# Mutations in an antibody Fv against a Marinobacter MaoC-like protein

The target is a MaoC-like domain-containing protein from Marinobacter.

Target sequence, possibly a single domain: MTESSIPCEQAFILSQEDFDRFARLSGDHNPIHVDPEFSARTSFGRTVSHGMLLFSVVRSLLAQSWPRSVLKSQSLMFPAPAYAGDTLELVIEETGREGRTLTLTTTITRPDGETCLAGQCELQLSEEEV

Starting Fv, numbered sequentially along each chain: VH: QVQLQQSGPGLVKPSGTLSLTCAVSGASFSFFEEYSWVRQSPGRGLEWIGGIFTSGNAYYSPSLKSRVTMSVDQPKNQFSLHLTSVTAADTAVYYCARIVGPNWYWGQGTLVTVSS VL: DIQLTQSPSSLSVSVGDRVTITCRASQAIYKNLAWYQQKPGKAPKLLLYAASNLQSGVPSRFSGSGSGTDFTLTISSLQPEDFATYYCQHSGYYFFFGGGTKVEIK

A model of the two together, with the target as the first chain:
């Protein structure tokens, strides 16, 4: 018998326009993010997202799901690239809870099942969120 | 309703510095909003100069990068353009704008003439 | 650096005419192209974005098409208020405008 909590889930698409705006915002305009012709000549073949842009989507869903929590820790890995126009899926799953401390995994996957963001975080919940 | 009000001198001497300010009202000057300067002349049409976020992070047209700077005054809800070493070729109507996705909210325009 | 070449540079037309304006990008820009209308003494006004999406409040006689390098703005039946200059614009890491197309009364 296994019964897990219902995870927070969000399907989303990042466009080339999203990559370009994030490059302008962050100052990171490496051509692998913003130049489709350059990227076509790389092993990626297509433009790829900034890792921090992917993390911004994670933070958005955490803030929506636990609006009064405080992020205590976060680890991140970016095993595979995320491409413009692909439908990505963010899944947040609880892996532990002790008092008001919530431990979660945060994972973004591509349509082919490859992981483009793998992370773990701890949230300090408010009393209203327990 | 967002409004952009431009100010600054309309006449600048050659080799001087063109300075314009854009005041934003009708919306909070929130963190990470995106603004721009564009100029228009009969010979070049519309020409994008550069952009700036309310955080102060700026990016410039490659053709003007060496002569242009932009800044934000968050408490005053204002952002500014400075273009150095001007010549007659810099005579144009200058517009500030707020960028919201594909839609740009434009200021009224300021004619700046570079002349002795 | 992306260059946008509009043609024609000007048109002489009559009310009711079908108007076609083209914009060619120096490299592929997928659908990241907008069309603006500008009347004398006024700031540009957005008509279409993402090549073919009509901005709210813009009459349905305006339409856009294209992908890659070649884009078209069409006015199906020109109205008196449509005499203006039209610009294409690309939004990437930088922003680029076409040279404009002036639509004048014949």
């Amino acid at each position: 018998m296994t019964e897990s909590s219902i995870p927070c889930e969000q399907a989303f698409i990042l466009s080339q326009e999203d990559f370009d705006r994030f490059a302008r915002l962050s100052g990171d305009h490496n051509p692998i993010h913003v130049d489709p012709e350059f990227s076509a000549r790389t092993s990626f073949g297509r433009t790829v997202s900034h890792g921090m842009l992917l993390f911004s989507v994670v933070r958005s869903l955490l803030a929506q799901s636990w609006p009064r929590s405080v992020l205590k820790s976060q680890s991140l890995m970016f095993p595979a690239p995320a491409y413009a126009g692909d439908t990505l899926e963010l899944v947040i799953e609880e892996t532990g809870r002790e008092g008001r401390t919530l431990t979660l995994t945060t994972t973004i996957t591509r349509p082919d099942g490859e992981t483009c963001l793998a992370g773990q975080c701890e949230l300090q919940l408010s009393e209203e969120e327990v | 309703q967002v409004q952009l009000q431009q100010s600054g001198p309309g006449l600048v001497k050659p080799s001087g510095t063109l300075s314009l300010t854009c005041a934003v009202s009708g919306a909070s000057f929130s963190f990470f909003e995106e603004y721009s300067w564009v100029r228009q002349s009969p010979g070049r049409g519309l020409e994008w100069i550069g952009g700036i976020f309310t955080s102060g992070n700026a990016y410039y047209s490659p053709s003007l990068k060496s002569r242009v700077t932009m800044s934000v005054d968050q408490p005053k809800n204002q952002f500014s353009l400075h273009l150095t070493s001007v010549t007659a070729a810099d005579t144009a109507v200058y517009y500030c704008a707020r960028i919201v996705g594909p839609n740009w909210y434009w200021g009224q325009g300021t004619l700046v003439t570079v002349s002795s | 650096d992306i260059q946008l070449t509009q043609s024609p540079s000007s048109l002489s037309v009559s009310v009711g005419d079908r108007v076609t304006i083209t914009c060619r990008a120096s490299q592929a820009i997928y659908k990241n192209l907008a069309w603006y209308q500008q009347k004398p003494g006024k700031a540009p006004k957005l008509l279409l974005y993402a090549a073919s999406n009509l901005q709210s409040g813009v009459p349905s006689r305006f339409s856009g098409s294209g992908s890659g390098t070649d884009f078209t703005l069409t006015i199906s039946s020109l109205q008196p208020e449509d005499f203006a200059t039209y610009y294409c614009q690309h939004s990437g890491y930088y922003f680029f405008f076409g040279g404009g197309t002036k639509v004048e009364i014949k």

Nothing here is measured in a lab: the structures and every effect on binding are computed predictions.

## Light S91D/F95W

Both mutations sit in CDR-L3, where light S91 grazes target D20 and light F95 rests against target R24. Predicted binding is much weaker, and the starting Fv remains the parent sequence. The mutant cannot be placed reliably on the target. Aspartate may repel target D20, or tryptophan may crowd target R24, but the pair does not separate these possibilities.

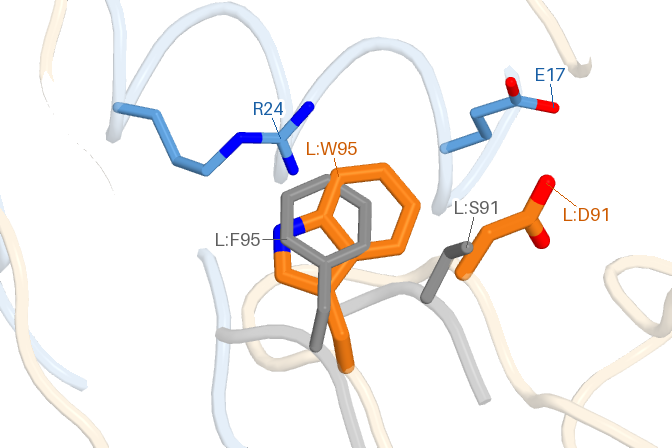
Light S91D/F95W near target E17 and R24, with old side chains in gray, new ones in orange and target residues in blue. In every panel, a dashed line is a polar contact in that particular model; a bond that most other predictions lack is treated as absent in the text.

## Heavy F32M/E33D

In CDR-H1, heavy F32 lies against target L25 and hydrogen-bonds through its backbone to target R21, while heavy E33 has no consistent partner. The pair is predicted to strengthen binding and enters the parent sequence. Heavy M32 keeps the same contacts, and heavy D33 also lacks a steady partner. Flexible methionine may fit the leucine better, but the contacts neither explain the gain nor assign it to one mutation.

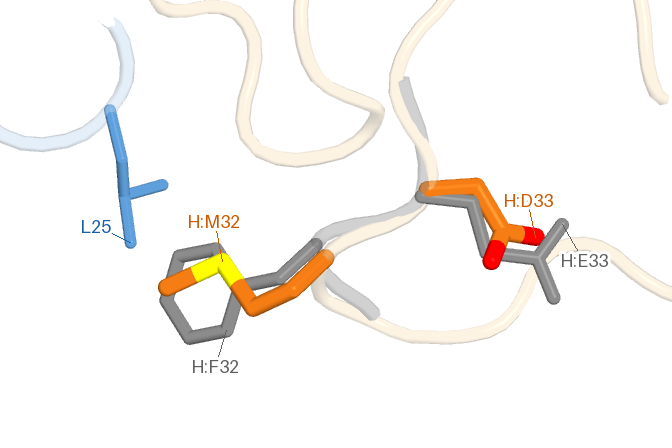
Heavy F32M/E33D with target L25.

## Heavy F53I and light N32L

Heavy F53 in CDR-H2 covers target R21, R24 and L25, and light N32 in CDR-L1 brushes target Q16, E17 and D20. These mutations are predicted to diminish binding sharply and are dropped. No dependable binding mode emerges. Isoleucine may be a poor substitute for a flat ring spread across arginine and leucine side chains, though placing a hydrophobic residue by the polar patch could also cost something.

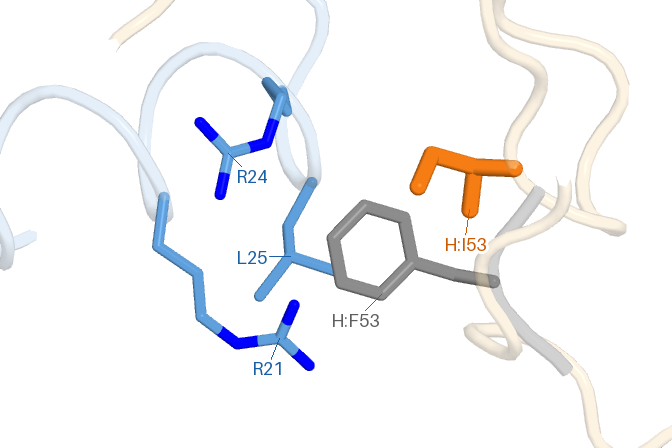
Heavy F53I with target R21, R24 and L25.

## Light A28P/F95W

Light A28 in CDR-L1 only skims target E37, while light F95 leans on target R24. Predicted binding is far weaker, so the parent sequence stands. The mutant's position on the target is uncertain. Tryptophan at light 95 is now a suspect, having appeared in the earlier loss, but proline could independently distort CDR-L1.

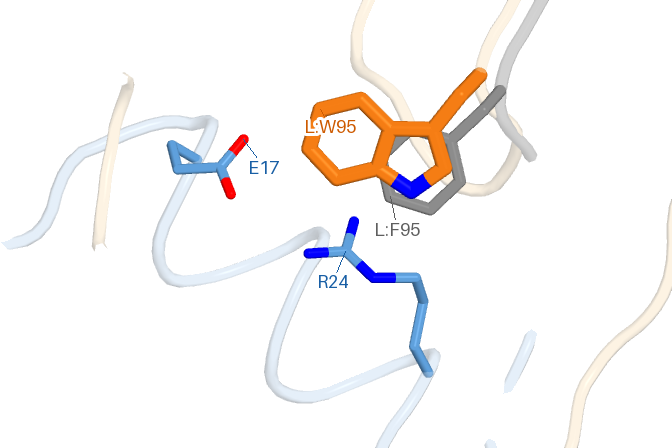
Light F95W with target E17 and R24.

## Heavy F53Q and light Y30V

This mutant replaces heavy F53, which lies over target R21, R24 and L25, and light Y30 in CDR-L1, which meets target Q16 and P36. It is predicted to weaken binding greatly and is set aside. The modelled complex is too uncertain to read. Each mutation removes an aromatic ring, so lost packing at either site is a plausible cause.

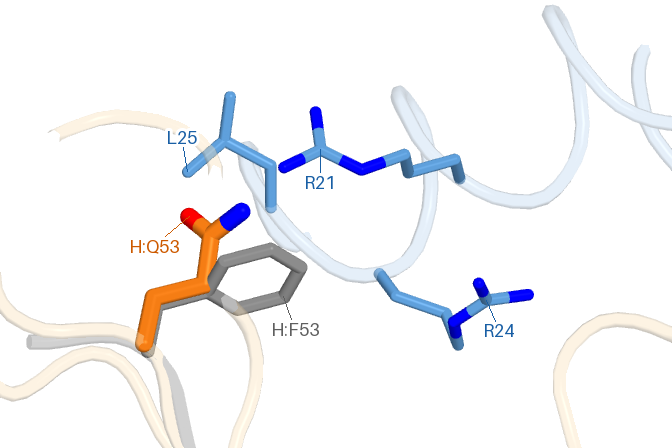
Heavy F53Q laid onto the parent's pose, with target R21, R24 and L25.

## Light Q27N

Light Q27 in CDR-L1 makes glancing contact with target D35 and E37. Shortening it to asparagine is predicted to boost binding, and the mutation is carried forward. Light N27 settles against target E37, and light Y30 gains a hydrogen bond to the backbone of target T47. The amide is preserved with one less methylene, which may let the loop sit more snugly.

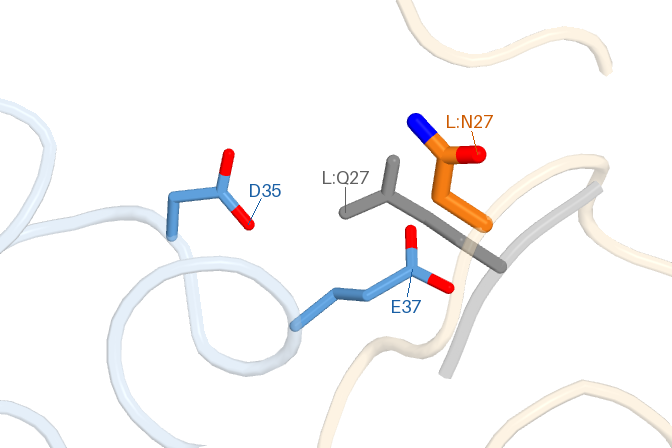
Light Q27N with target D35 and E37.

## Heavy N57R/I99H

Heavy N57 in CDR-H2 hydrogen-bonds to the backbone of target L25, whereas heavy I99 in CDR-H3 has no lasting target contact. Predicted binding is stronger, and this mutant becomes the parent sequence. Heavy R57 hydrogen-bonds to the backbone of target R24 and lies along target L25, while heavy H99 just reaches target R24. Arginine may suit the end of this target helix, where backbone carbonyls can accept hydrogen bonds and its long stem can cover the leucine. The histidine could contribute too.

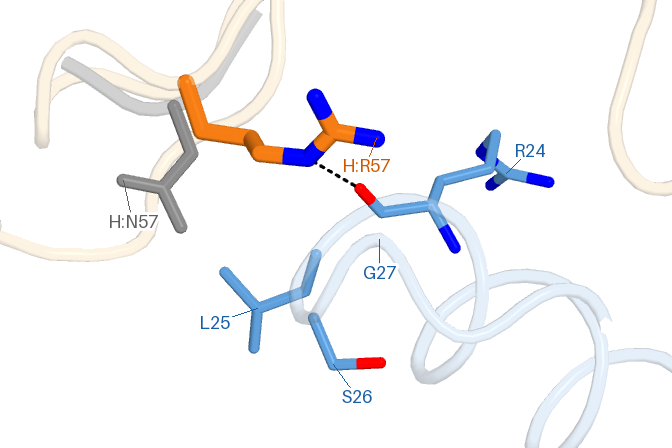
Heavy N57R with target R24, L25, S26 and G27.

## Heavy E34Q and light G92D

Heavy E34 in CDR-H1 forms salt bridges with target R21 and R24, and the backbone of light G92 in CDR-L3 hydrogen-bonds to that same R24. The combination is predicted to weaken binding severely and is not kept. It yields no trustworthy placement. Glutamine removes the charge that complements the arginines, while aspartate adds a side chain where the loop may need glycine's small size or flexibility. Either could account for the loss.

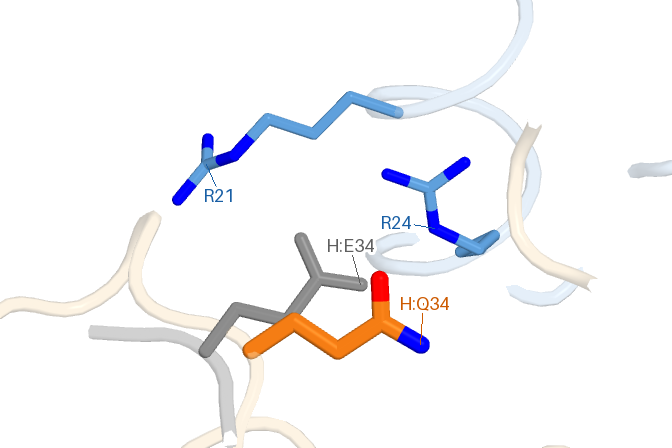
Heavy E34Q laid onto the parent's pose, with target R21 and R24.

## Light N27I/Y93N

Light N27 touches target E37, and light Y93 in CDR-L3 spans target A23, R24 and H29. Predicted binding is much weaker, leaving the parent sequence unchanged. Light I27 has no steady contact. Light N93 touches and hydrogen-bonds to target H29 but gives up A23 and R24. Light Y30 and N32 both leave target Q16, and the bond to target T47 disappears, although heavy R57 gains one to the backbone of target L25. The new hydrogen bonds apparently cannot repay the lost light-chain contacts, and either mutation may be responsible.

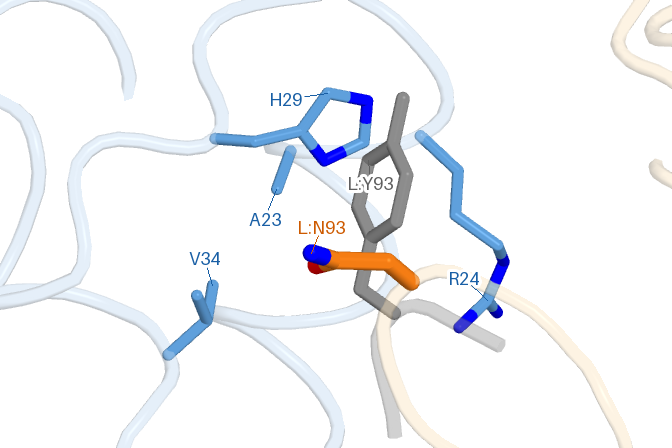
Light Y93N with target A23, R24, H29 and V34.

## Heavy F53W and light G92E

Heavy F53 sits against target R21, R24 and L25, while light G92 offers its backbone to target R24. Enlarging both is predicted to diminish binding greatly, and neither mutation is retained. No reliable complex is obtained. Crowding around target R24, from either side, is a reasonable guess.

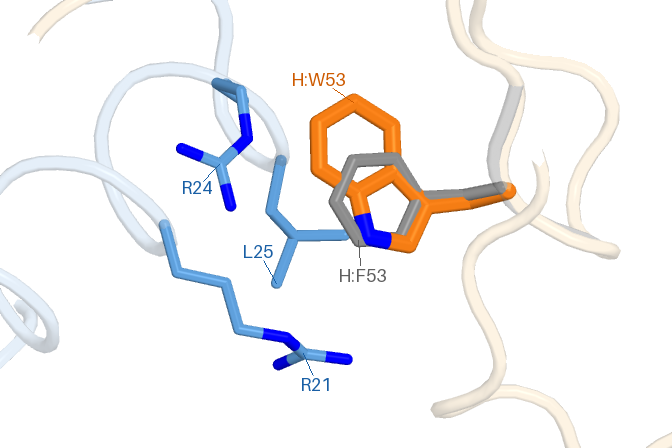
Heavy F53W laid onto the parent's pose, with target R21, R24 and L25.

## Light K31N

Light K31 in CDR-L1 makes no regular contact with the target. Predicted binding is essentially unchanged, and the parent sequence keeps its lysine. Light N31 is likewise unengaged. The backbone of light A28 gains a hydrogen bond to target E37, while light N32 loses its packing against target Q16. The side chain at light 31 probably contributes little directly.

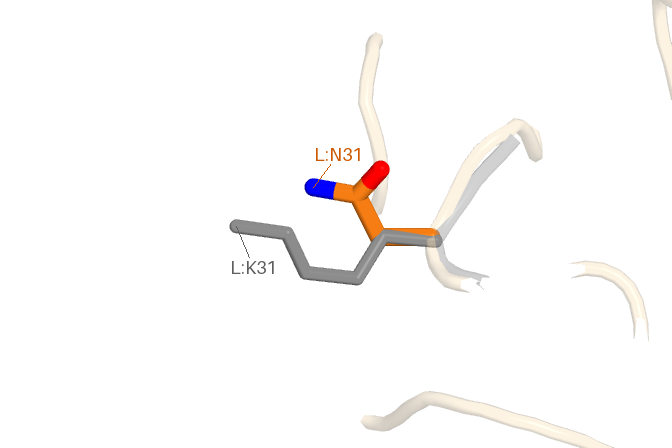
Light K31N, with no target residue near enough to draw.

## Light N32Y

In the parent sequence, light N32 rests on target Q16. With tyrosine there, predicted binding stays about the same, and the mutation is not adopted. Light Y32 reaches target Q16 and P36, and heavy R57 adds a hydrogen bond to the backbone of target L25. Meanwhile light N27 leaves target E37, and light Y30 loses its contacts with target Q16 and T47. The ring seems to redistribute CDR-L1's contacts with no net benefit.

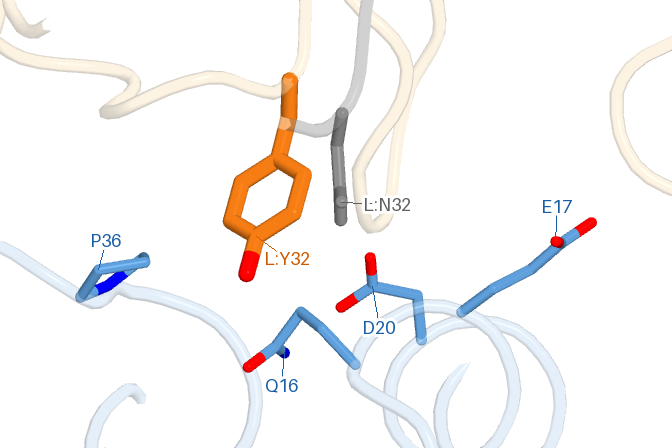
Light N32Y with target Q16, E17, D20 and P36.

## Heavy F53Q and light G92N

Amide side chains replace heavy F53, which covers target R21, R24 and L25, and light G92, whose backbone bonds to target R24. Predicted binding is far weaker, and the mutant is discarded. Its placement is unresolved. Every replacement tried at either position accompanies a large loss, suggesting that the ring and the glycine both matter, but none is tested alone.

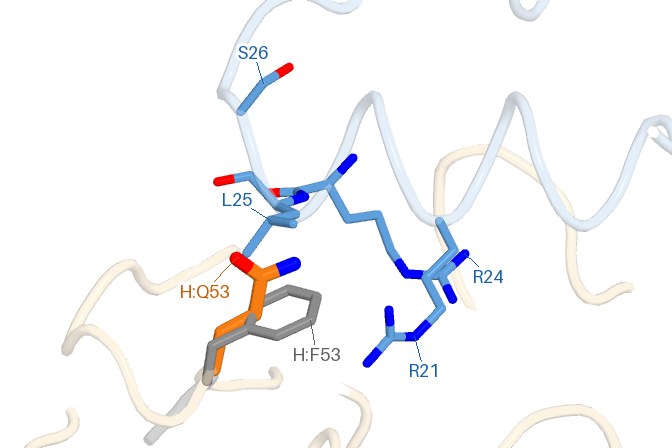
Heavy F53Q laid onto the parent's pose, with target R21, R24, L25 and S26.

## Light F95W

Light F95, which presses against target R24, is the only residue changed here. Tryptophan is predicted to weaken binding sharply, so phenylalanine stays. The mutant has no convincing position on the target, perhaps because the larger ring does not fit beside the arginine. This mutation could explain the earlier losses with light S91D and A28P, whose own effects remain unknown.

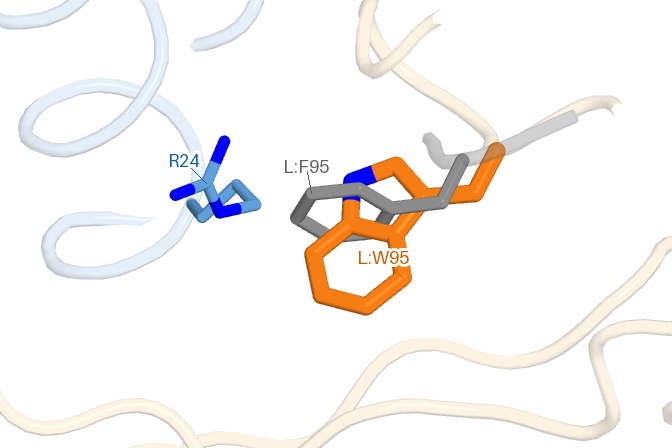
Light F95W laid onto the parent's pose, with target R24.

## Light F95I

The light F95 ring against target R24 now gives way to a smaller, branched side chain. Predicted binding is much weaker, and the parent sequence is retained. Light I95 makes no steady target contact, light Y30 loses its bond to target T47, and light N32 leaves target Q16. New hydrogen bonds, from light N32 to target D20 and from heavy R57 to the backbone of target L25, do not compensate. Taken with tryptophan, this suggests that the site needs a flat ring of about phenylalanine's size.

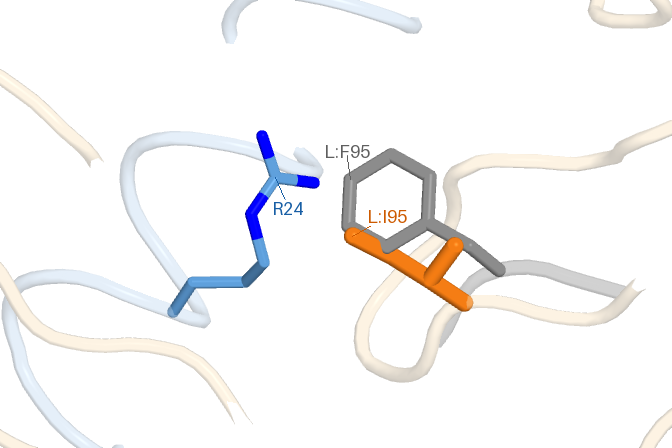
Light F95I with target R24.

## Heavy F32M/E33D/N57R/I99H and light Q27N

The best design combines these mutations. Its predicted binding is much stronger than that of the starting Fv, although the modelled interface is only moderately confident.

Final sequence: VH: QVQLQQSGPGLVKPSGTLSLTCAVSGASFSFMDEYSWVRQSPGRGLEWIGGIFTSGRAYYSPSLKSRVTMSVDQPKNQFSLHLTSVTAADTAVYYCARHVGPNWYWGQGTLVTVSS VL: DIQLTQSPSSLSVSVGDRVTITCRASNAIYKNLAWYQQKPGKAPKLLLYAASNLQSGVPSRFSGSGSGTDFTLTISSLQPEDFATYYCQHSGYYFFFGGGTKVEIK

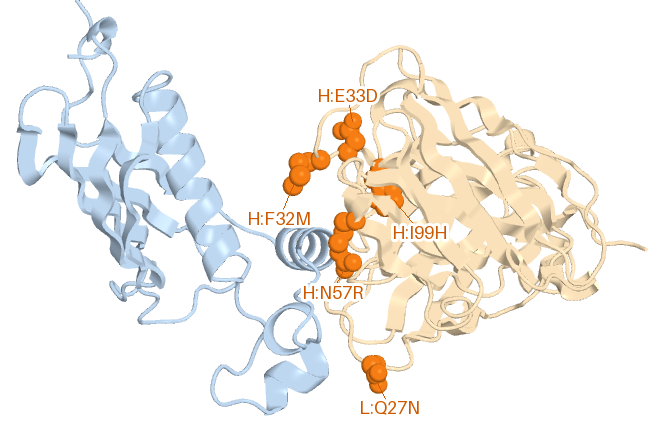
The final complex, with the target in pale blue, the binder in pale orange and side chains that differ from the start as orange spheres.

The predictions favor a binder that surrounds target R24 and covers neighboring R21 and L25. That means an acidic side chain at heavy 34, phenylalanine at heavy 53 and light 95, glycine at light 92 and tyrosine at light 93. Of these, only light 95 is tested in isolation. Heavy Y59, never mutated, also lies against target R24 and hydrogen-bonds to it.

Around that core, the predictions favor methionine at heavy 32 and arginine at heavy 57 against target L25, together with their companion mutations, heavy E33D and I99H. In CDR-L1 they favor a short amide at light 27 near target E37, with light Y30 retained by target Q16 and P36. Light 31 and 32 tolerate the replacements tried.

The predictions argue most directly against a bulkier ring or a branched aliphatic residue at light 95. More tentatively, they disfavor neutralizing heavy 34, replacing the ring at heavy 53, adding a side chain at light 92, or trading aromatic packing around target R24 for a hydrogen bond.